Target sequence, the preprotein translocase subunit SecB from Bacteroidales (possibly a single domain): MKAVLSPLVLKDFAIVESRFEFVPQSDDVDDIEVLFNAYSIDLDFEYSKNEHFIANAVRVMINHPEDSNKLAGYSLMVEGTSIFEFKDSDELTLEDKASLMNYSGLSITINQIRGFITALTSYAPFGRYNLPTIDVNDLLSQKHAIMEKDKESESK

Starting sequence of the 75-residue minibinder: MSGITFTPEEIERLREAVAGIVAKMPPAEREAVESLLDRLEDNDDDDINRAYIQLIAIVFQFARRNGNTGFTLEF

A model of the two together, with the target as the first chain:
């Protein structure tokens, strides 16, 4: 099969902030995979966009539980930003651009952060942590709900 | 070579889009954003992509610190 290139062109990506903390609290950690699977994962994102360009900023927080102490092992925060350009922008509808932004742009940016976390933790005491796959449809739905609440609050 | 470039109209729209939030920033952050906007407009910078990423980082990190989630910067 011959691949067809996407009209959403990745132009650049950079990590803009990262924090890694090894949490030494020992709770009889015999199974590191079970520990890693217990980490909370919080993700948020913002866009900067016009008719030709999208920038997607994504922030990932790992092992930052709201109601308890951090688990042993890794506590991470990573923020990265991708810049994309629309090839032949005039030939794309607004709906096409929104779909590319939300399902391609966001996923690409998350995957780049995933690669950074994997590389970083490959040098860490418990070894490589791989960011689990994220349900992007759920993420987009939650973000939309938050934005609707914020609009209602601003009307007052 | 792989860099993006902004038209003068796009730069003006970007300045307008950030004006409200920039006005709320501490002086140091405000000056940083204004300097980055000038770099984007100059268009002979070797690293326009990275200047844009820096501007976005300042704006979104400030918005987040002030409870403004769900922010999209349209220009």
């Amino acid at each position: 099969m011959k691949a067809v290139l996407s009209p959403l062109v990745l132009k650049d990506f950079a990590i803009v902030e990262s924090r890694f903390e090894f949490v030494p609290q020992s709770d009889d950690v015999d199974d590191i995979e079970v520990l890693f699977n217990a980490y909370s994962i919080d993700l948020d994102f913002e866009y900067s966009k016009n008719e030709h360009f999208i920038a997607n900023a994504v922030r990932v927080m790992i092992n930052h539980p709201e109601d308890s102490n951090k688990l042993a092992g890794y506590s991470l925060m990573v923020e990265g930003t991708s810049i994309f350009e629309f090839k032949d922008s005039d030939e794309l509808t607004l709906e096409d651009k929104a779909s590319l932004m939300n399902y391609s742009g966001l996923s690409i940016t998350i995957n780049q952060i995933r690669g950074f976390i994997t590389a970083l933790t490959s040098y860490a005491p418990f070894g490589r942590y791989n960011l689990p796959t994220i349900d992007v449809n759920d993420l987009l739905s939650q973000k939309h709900a938050i934005m609707e609440k914020d609009k209602e609050s601003e009307s007052k | 070579m792989s860099g993006i470039t902004f038209t003068p109209e796009e730069i003006e729209r970007l300045r307008e889009a950030v004006a409200g939030i920039v006005a709320k920033m501490p002086p140091a952050e405000r000056e940083a954003v204004e300097s980055l906007l000038d770099r984007l407009e100059d268009n002979d910078d070797d690293d326009i992509n990275r200047a844009y990423i820096q501007l976005i980082a300042i704006v979104f990190q400030f918005a987040r610190r002030n409870g403004n989630t769900g922010f999209t910067l349209e220009f």

The site was a face of target strands, with hydrophobic patches around Phe53, Ile83 and Ala57 and acidic residues including Asp12, Asp44, Glu46 and Glu79. The binder laid its third helix across this face, while its tail paired backbone to backbone with target Tyr47 and Lys49, near a target helix. All structures and binding effects here are model predictions, so experiments might show something different.

Each design was compared with the baseline, the best binder up to that point.

## Design 1

Y52F, F71Y and L73I together left predicted binding about the same. Binder Phe52 still rested on target Ala55 and Ile83 but lacked the hydroxyl that had hydrogen-bonded to Ser48. Binder Ile73 kept the strand pairing and added a backbone hydrogen bond to that serine, while Tyr71 stayed peripheral. A loss and a gain may have cancelled, and the baseline stood.

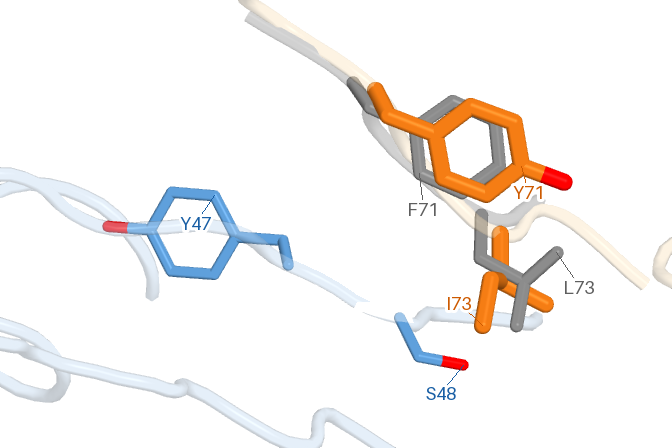
L73I and F71Y beside target Tyr47 and Ser48, with old side chains gray, new ones orange and target residues blue. The close-ups each come from a single predicted structure, whose polar contacts are dashed; some don't hold up in repeat predictions, and the text doesn't count them.

## Design 2

Applied to the baseline, I53Q, A57F, G70E and L73M strongly disfavored predicted binding. No reliable pose emerged. Binder Ile53 had covered target Ala14, Thr81 and Ile83, and binder Ala57 had sat against target Val16. A polar amide at the first spot or a bulky ring at the second could have spoiled the fit, though neither was tested alone.

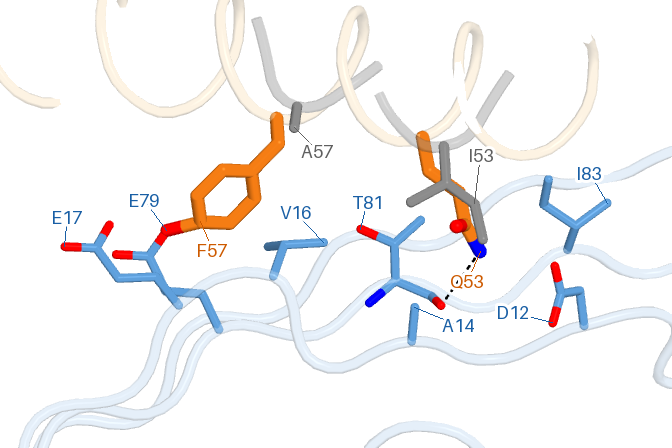
I53Q and A57F among target Ala14, Val16, Thr81 and Ile83.

## Design 3

Predicted binding with I56P, F60M, T69I and F75N worsened sharply. The complex could not be placed with confidence. The edits removed the binder's rings from target Ala57 and from Lys49 and Asn50. They also put proline, which cannot donate a backbone hydrogen bond, within the contact helix. Any of these could have contributed.

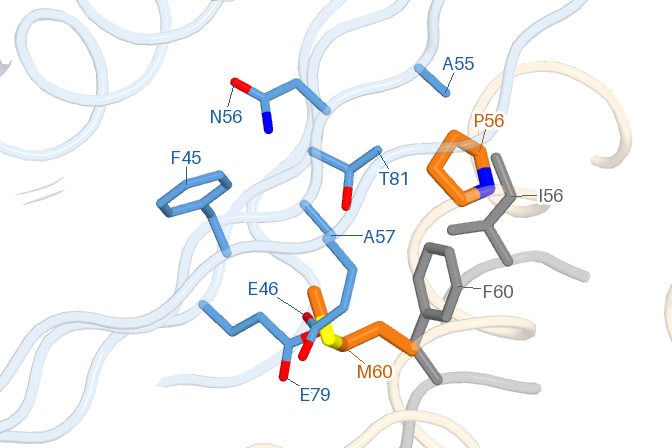
F60M and I56P, overlaid on the earlier pose, near target Glu46, Ala55 and Ala57.

## Design 4

L73I alone produced tighter predicted binding and became the baseline. Like the leucine, binder Ile73 paired with target Tyr47 and Lys49 and leaned on Ser48. Branching near the backbone generally suits a strand, but the contacts did not explain the gain: binder Ser2 and Thr72 even let go of target Lys11 and Lys49, respectively.

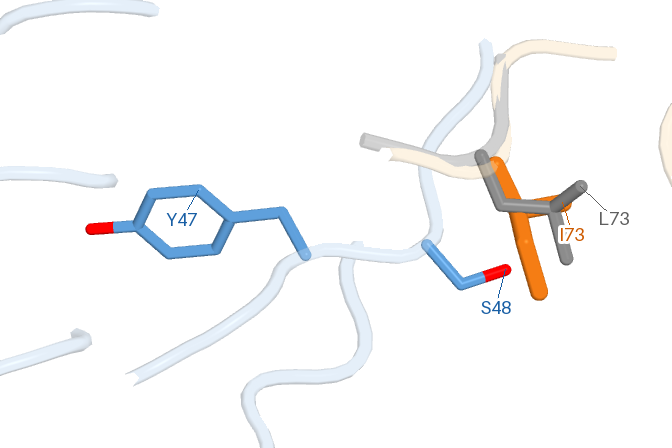
L73I next to target Tyr47 and Ser48.

## Design 5

With E9D, I21L and Q61R, the binder was predicted to grip about as well as before. Binder Gln61 had hydrogen-bonded to target Glu79, whereas Arg61 reached Glu17 for a salt bridge and bonded to the Val16 backbone. The other two edits lay off the interface. The new charge pair brought no net benefit here, and the set was dropped.

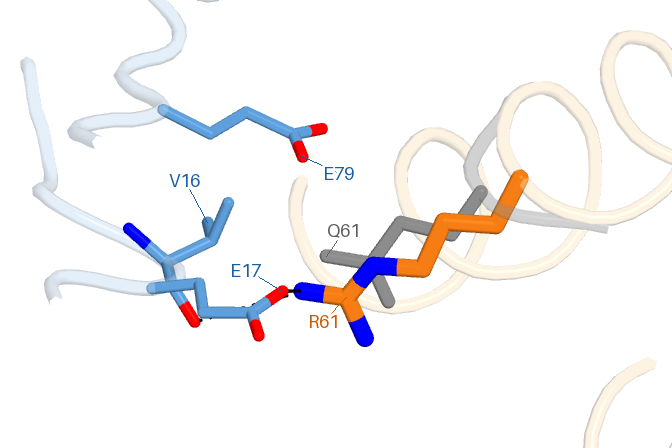
Q61R near target Val16, Glu17 and Glu79.

## Design 6

A57L, I73V, E74A and F75L were flagged for a large predicted affinity loss. No dependable pose remained. Three edits trimmed the binder's tail, removing the Glu74 salt bridge to target Lys49 and the ring beside it. The fourth enlarged the binder residue facing target Val16, so crowding was another possible cause.

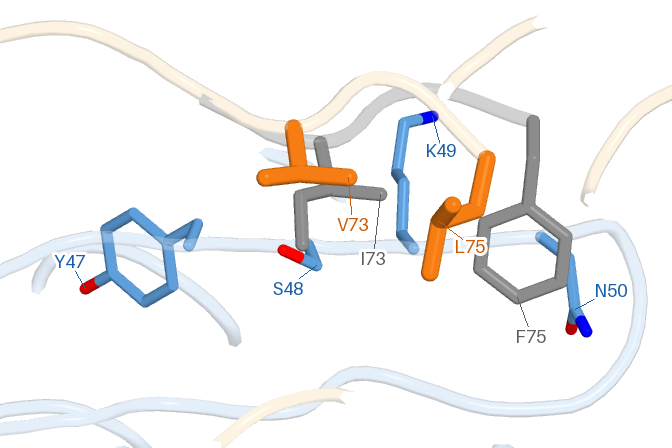
F75L and I73V along target Tyr47, Ser48, Lys49 and Asn50.

## Design 7

Y52M, F60R, T69N and I73T made the binder a worse predicted partner. Binder Arg60 formed salt bridges with target Asp44 and Glu79 but gave up the ring's packing against Glu46 and Tyr47. Binder Met52 lost the hydrogen bond to target Ser48, Asn69 made no lasting contact, and Thr73 kept the pairing. The new salt bridges apparently could not offset the losses.

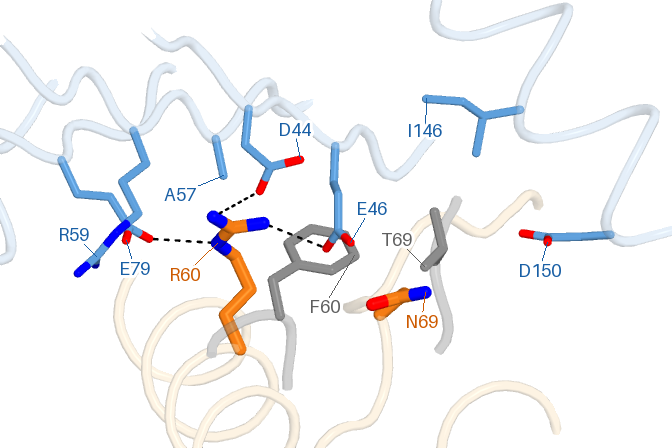
F60R and T69N with target Asp44, Glu46, Ala57, Glu79 and Ile146.

## Design 8

Added to the baseline, M1N, E41D and T69R favored predicted binding, and all were carried forward. Binder Thr69 had only grazed the target helix. Arg69 formed a salt bridge with target Asp44, lay against Ile146 and made a backbone hydrogen bond to Lys143. Nearby, binder Gly70 and Thr72 engaged target Asp150 and Met147. Since binder Asn1 lost contact with target Asp12 and Asp41 lay off the interface, the long, positive arginine was the likeliest contributor, though it was not isolated.

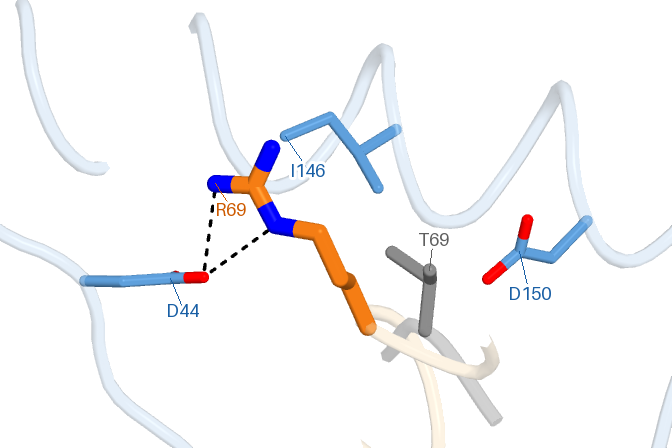
T69R among target Asp44, Ile146 and Asp150.

## Design 9

Modelled binding with G3P, D46P and Y52F worsened. Binder Phe52 packed against target Ser48, Phe53 and Ile83, but could not hydrogen-bond to the serine. Neither proline held onto the target, although both may have constrained the binder's loops. Binder Gly70 and Thr72 also released the target helix, so the hydroxyl was only one suspect.

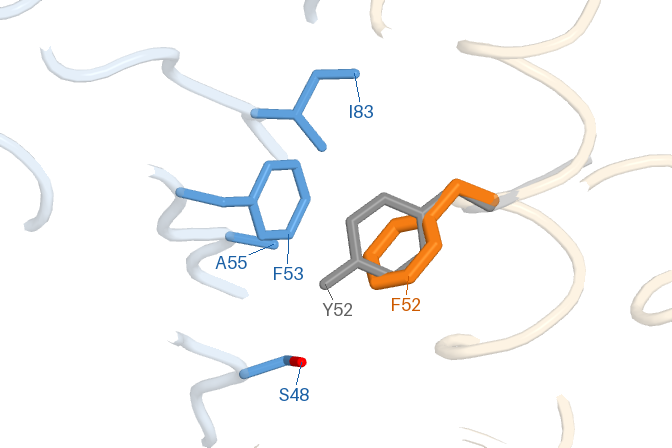
Y52F surrounded by target Ser48, Phe53, Ala55 and Ile83.

## Design 10

E10M, R69K, I73E and E74W produced much looser predicted binding than the baseline. Binder Lys69, though still positive, lost the arginine's hold on target Asp44, Lys143 and Ile146. Binder Glu73 paired only with target Lys49, and Trp74 shifted from Tyr47 toward Asn50 and Glu51. Binder Met10 traded a hydrogen bond to target Asn50 for packing on His52 and Phe53. The tail's anchoring seemed to have weakened.

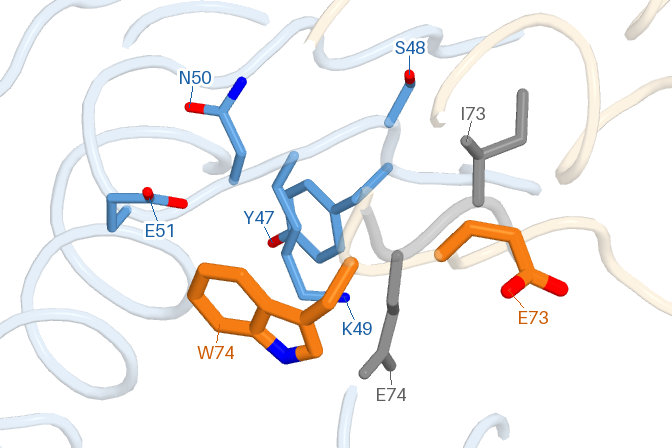
E74W and I73E along target Tyr47 through Glu51.

## Design 11

With I4L, K24Y, R50Q and I56M, the binder was expected to grip less well. Binder Gln50 reduced a salt bridge with target Asp12 to a neutral hydrogen bond, a plausible cost on this acidic face. Binder Leu4 kept the isoleucine's partners, Met56 additionally reached target Ala55, and Tyr24 stayed clear of the target.

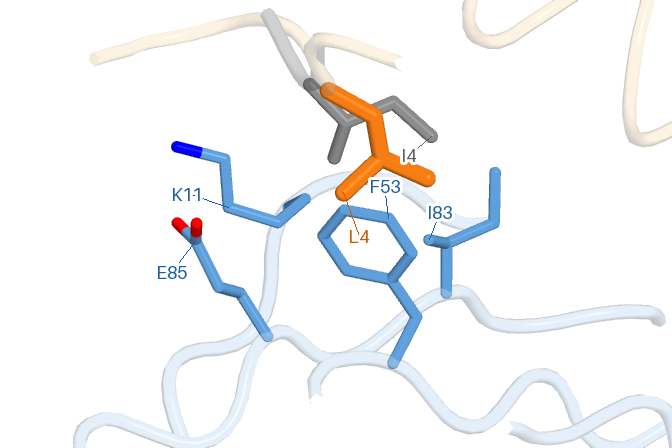
I4L beside target Lys11, Phe53 and Ile83.

## Design 12

N49R, F60I and T72M were flagged as probably neutral for predicted affinity, and were not kept. Binder Arg49 formed a salt bridge with target Asp12, but Arg50 lost its own. Binder Ile60 retained target Glu46 and Ala57 without reaching Tyr47, while Met72 spread onto Glu46 and Lys143. Contacts seemed to be redistributed more than strengthened.

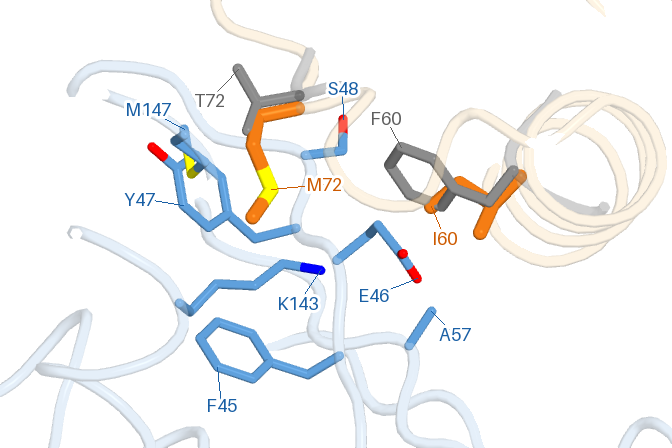
T72M and F60I near target Glu46, Tyr47, Ala57, Lys143 and Met147.

## Design 13

I4L, N49Q, A57P and F60W made the modelled binding worse. Binder Trp60 touched more of the target, from Asp44 to Glu79, but binder Arg64 and Arg50 lost their salt bridges to Glu46 and Asp12. Binder Gln49 still bonded to target Asp12, and Leu4 kept only Phe53. The larger ring or the helical proline may have disturbed the seating.

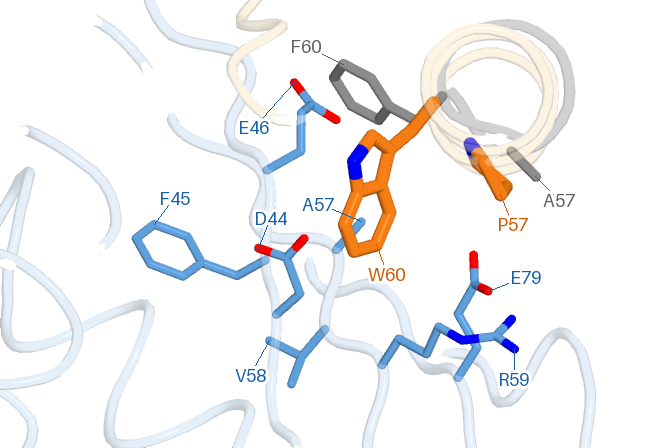
F60W and A57P near target Asp44, Glu46, Ala57, Arg59 and Glu79.

## Design 14

Applied together, L55M, I56L, Q61R and F75Y favored predicted binding and entered the baseline. Binder Gln61 had by then been only loosely engaged. Arg61 bridged both target Glu17 and Glu79 and bonded to the Val16 backbone. Binder Leu56 and Tyr75 preserved their predecessors' contacts, and Met55 made no steady ones. The double salt bridge was a plausible explanation, but Q61R had also appeared in the neutral design 5, so the credit remained uncertain.

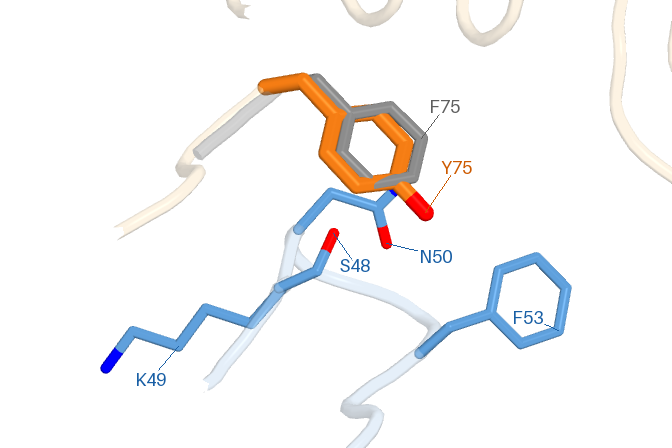
F75Y beside target Ser48, Lys49, Asn50 and Phe53.

## Design 15

Predicted binding with Y52F, L56Q and F60E worsened greatly. Binder Glu60 lost the ring's contacts with target Tyr47 and Ala57 and set a negative charge against Glu46, probably causing repulsion. Binder Phe52 again lost its hydrogen bond to target Ser48. Gln56 supplied one instead, at the expense of the leucine's packing.

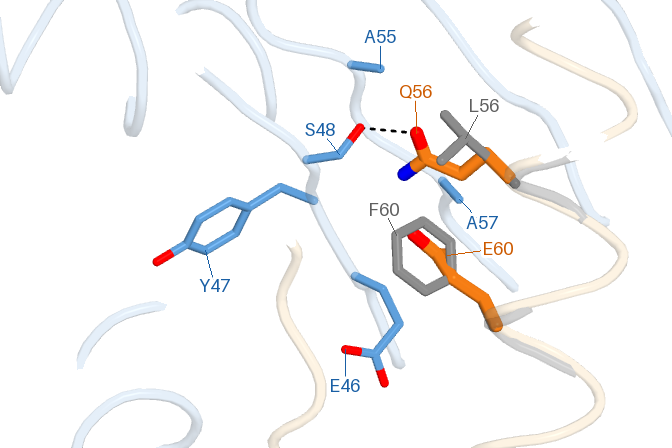
F60E and L56Q near target Glu46, Tyr47, Ser48 and Ala57.

## Design 16

S2Q produced predicted binding equivalent to the baseline's and was not kept. Binder Ser2 had merely brushed target Lys11, while Gln2 made a backbone hydrogen bond to it. That bond at the chain's end apparently added little.

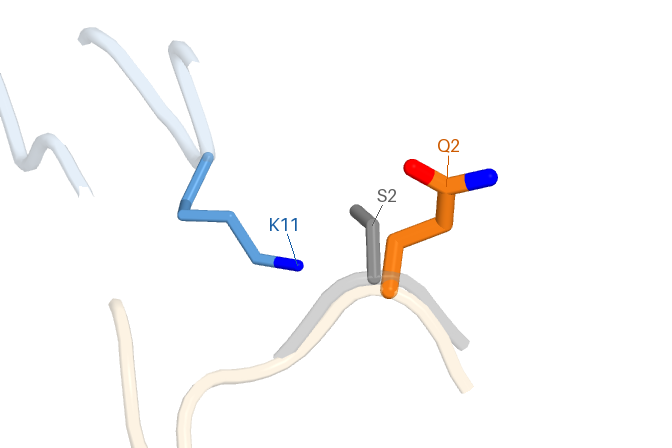
S2Q next to target Lys11.

## What the predictions favored

Design 14 was the best overall, with a confidently modelled interface and far better predicted binding than the start. It carried M1N, E41D, L55M, I56L, Q61R, T69R, L73I and F75Y.

Its sequence: NSGITFTPEEIERLREAVAGIVAKMPPAEREAVESLLDRLDDNDDDDINRAYIQMLAIVFRFARRNGNRGFTIEY

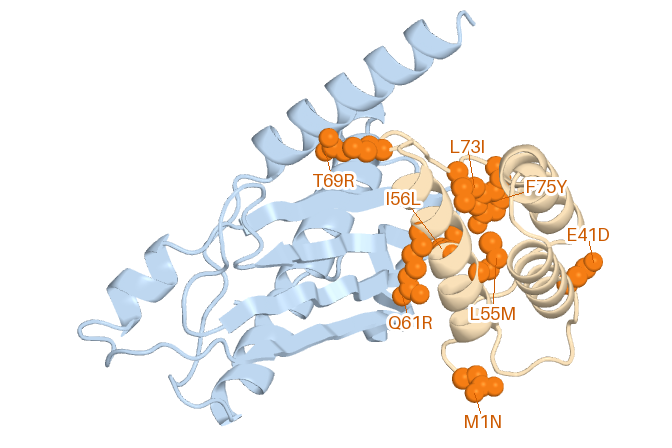
The final complex, with the target pale blue, the binder pale orange and side chains changed from the start as orange spheres.

The predictions favored a hydrophobic core: binder Ile4, Phe6, Tyr52 and Ile53 over the target's Phe53 and Ile83 patch, Leu56 against Ser48, and Phe60 over target Ala57. Tyrosine at binder position 52 also offered a hydroxyl to target Ser48. Around this core, they favored arginines at binder positions 50, 61, 64 and 69, meeting target Asp12, Glu17, Glu79, Glu46 and Asp44. The tail did best paired with target Tyr47 and Lys49, with isoleucine at 73 and an aromatic ring at 75. Only L73I earned its gain in isolation.

The changes to avoid, all inferred from combined edits, were charge at binder position 60 or 73, a polar residue at 53, bulk at 57, proline within the contact helix, and loss of Arg50 or Arg69.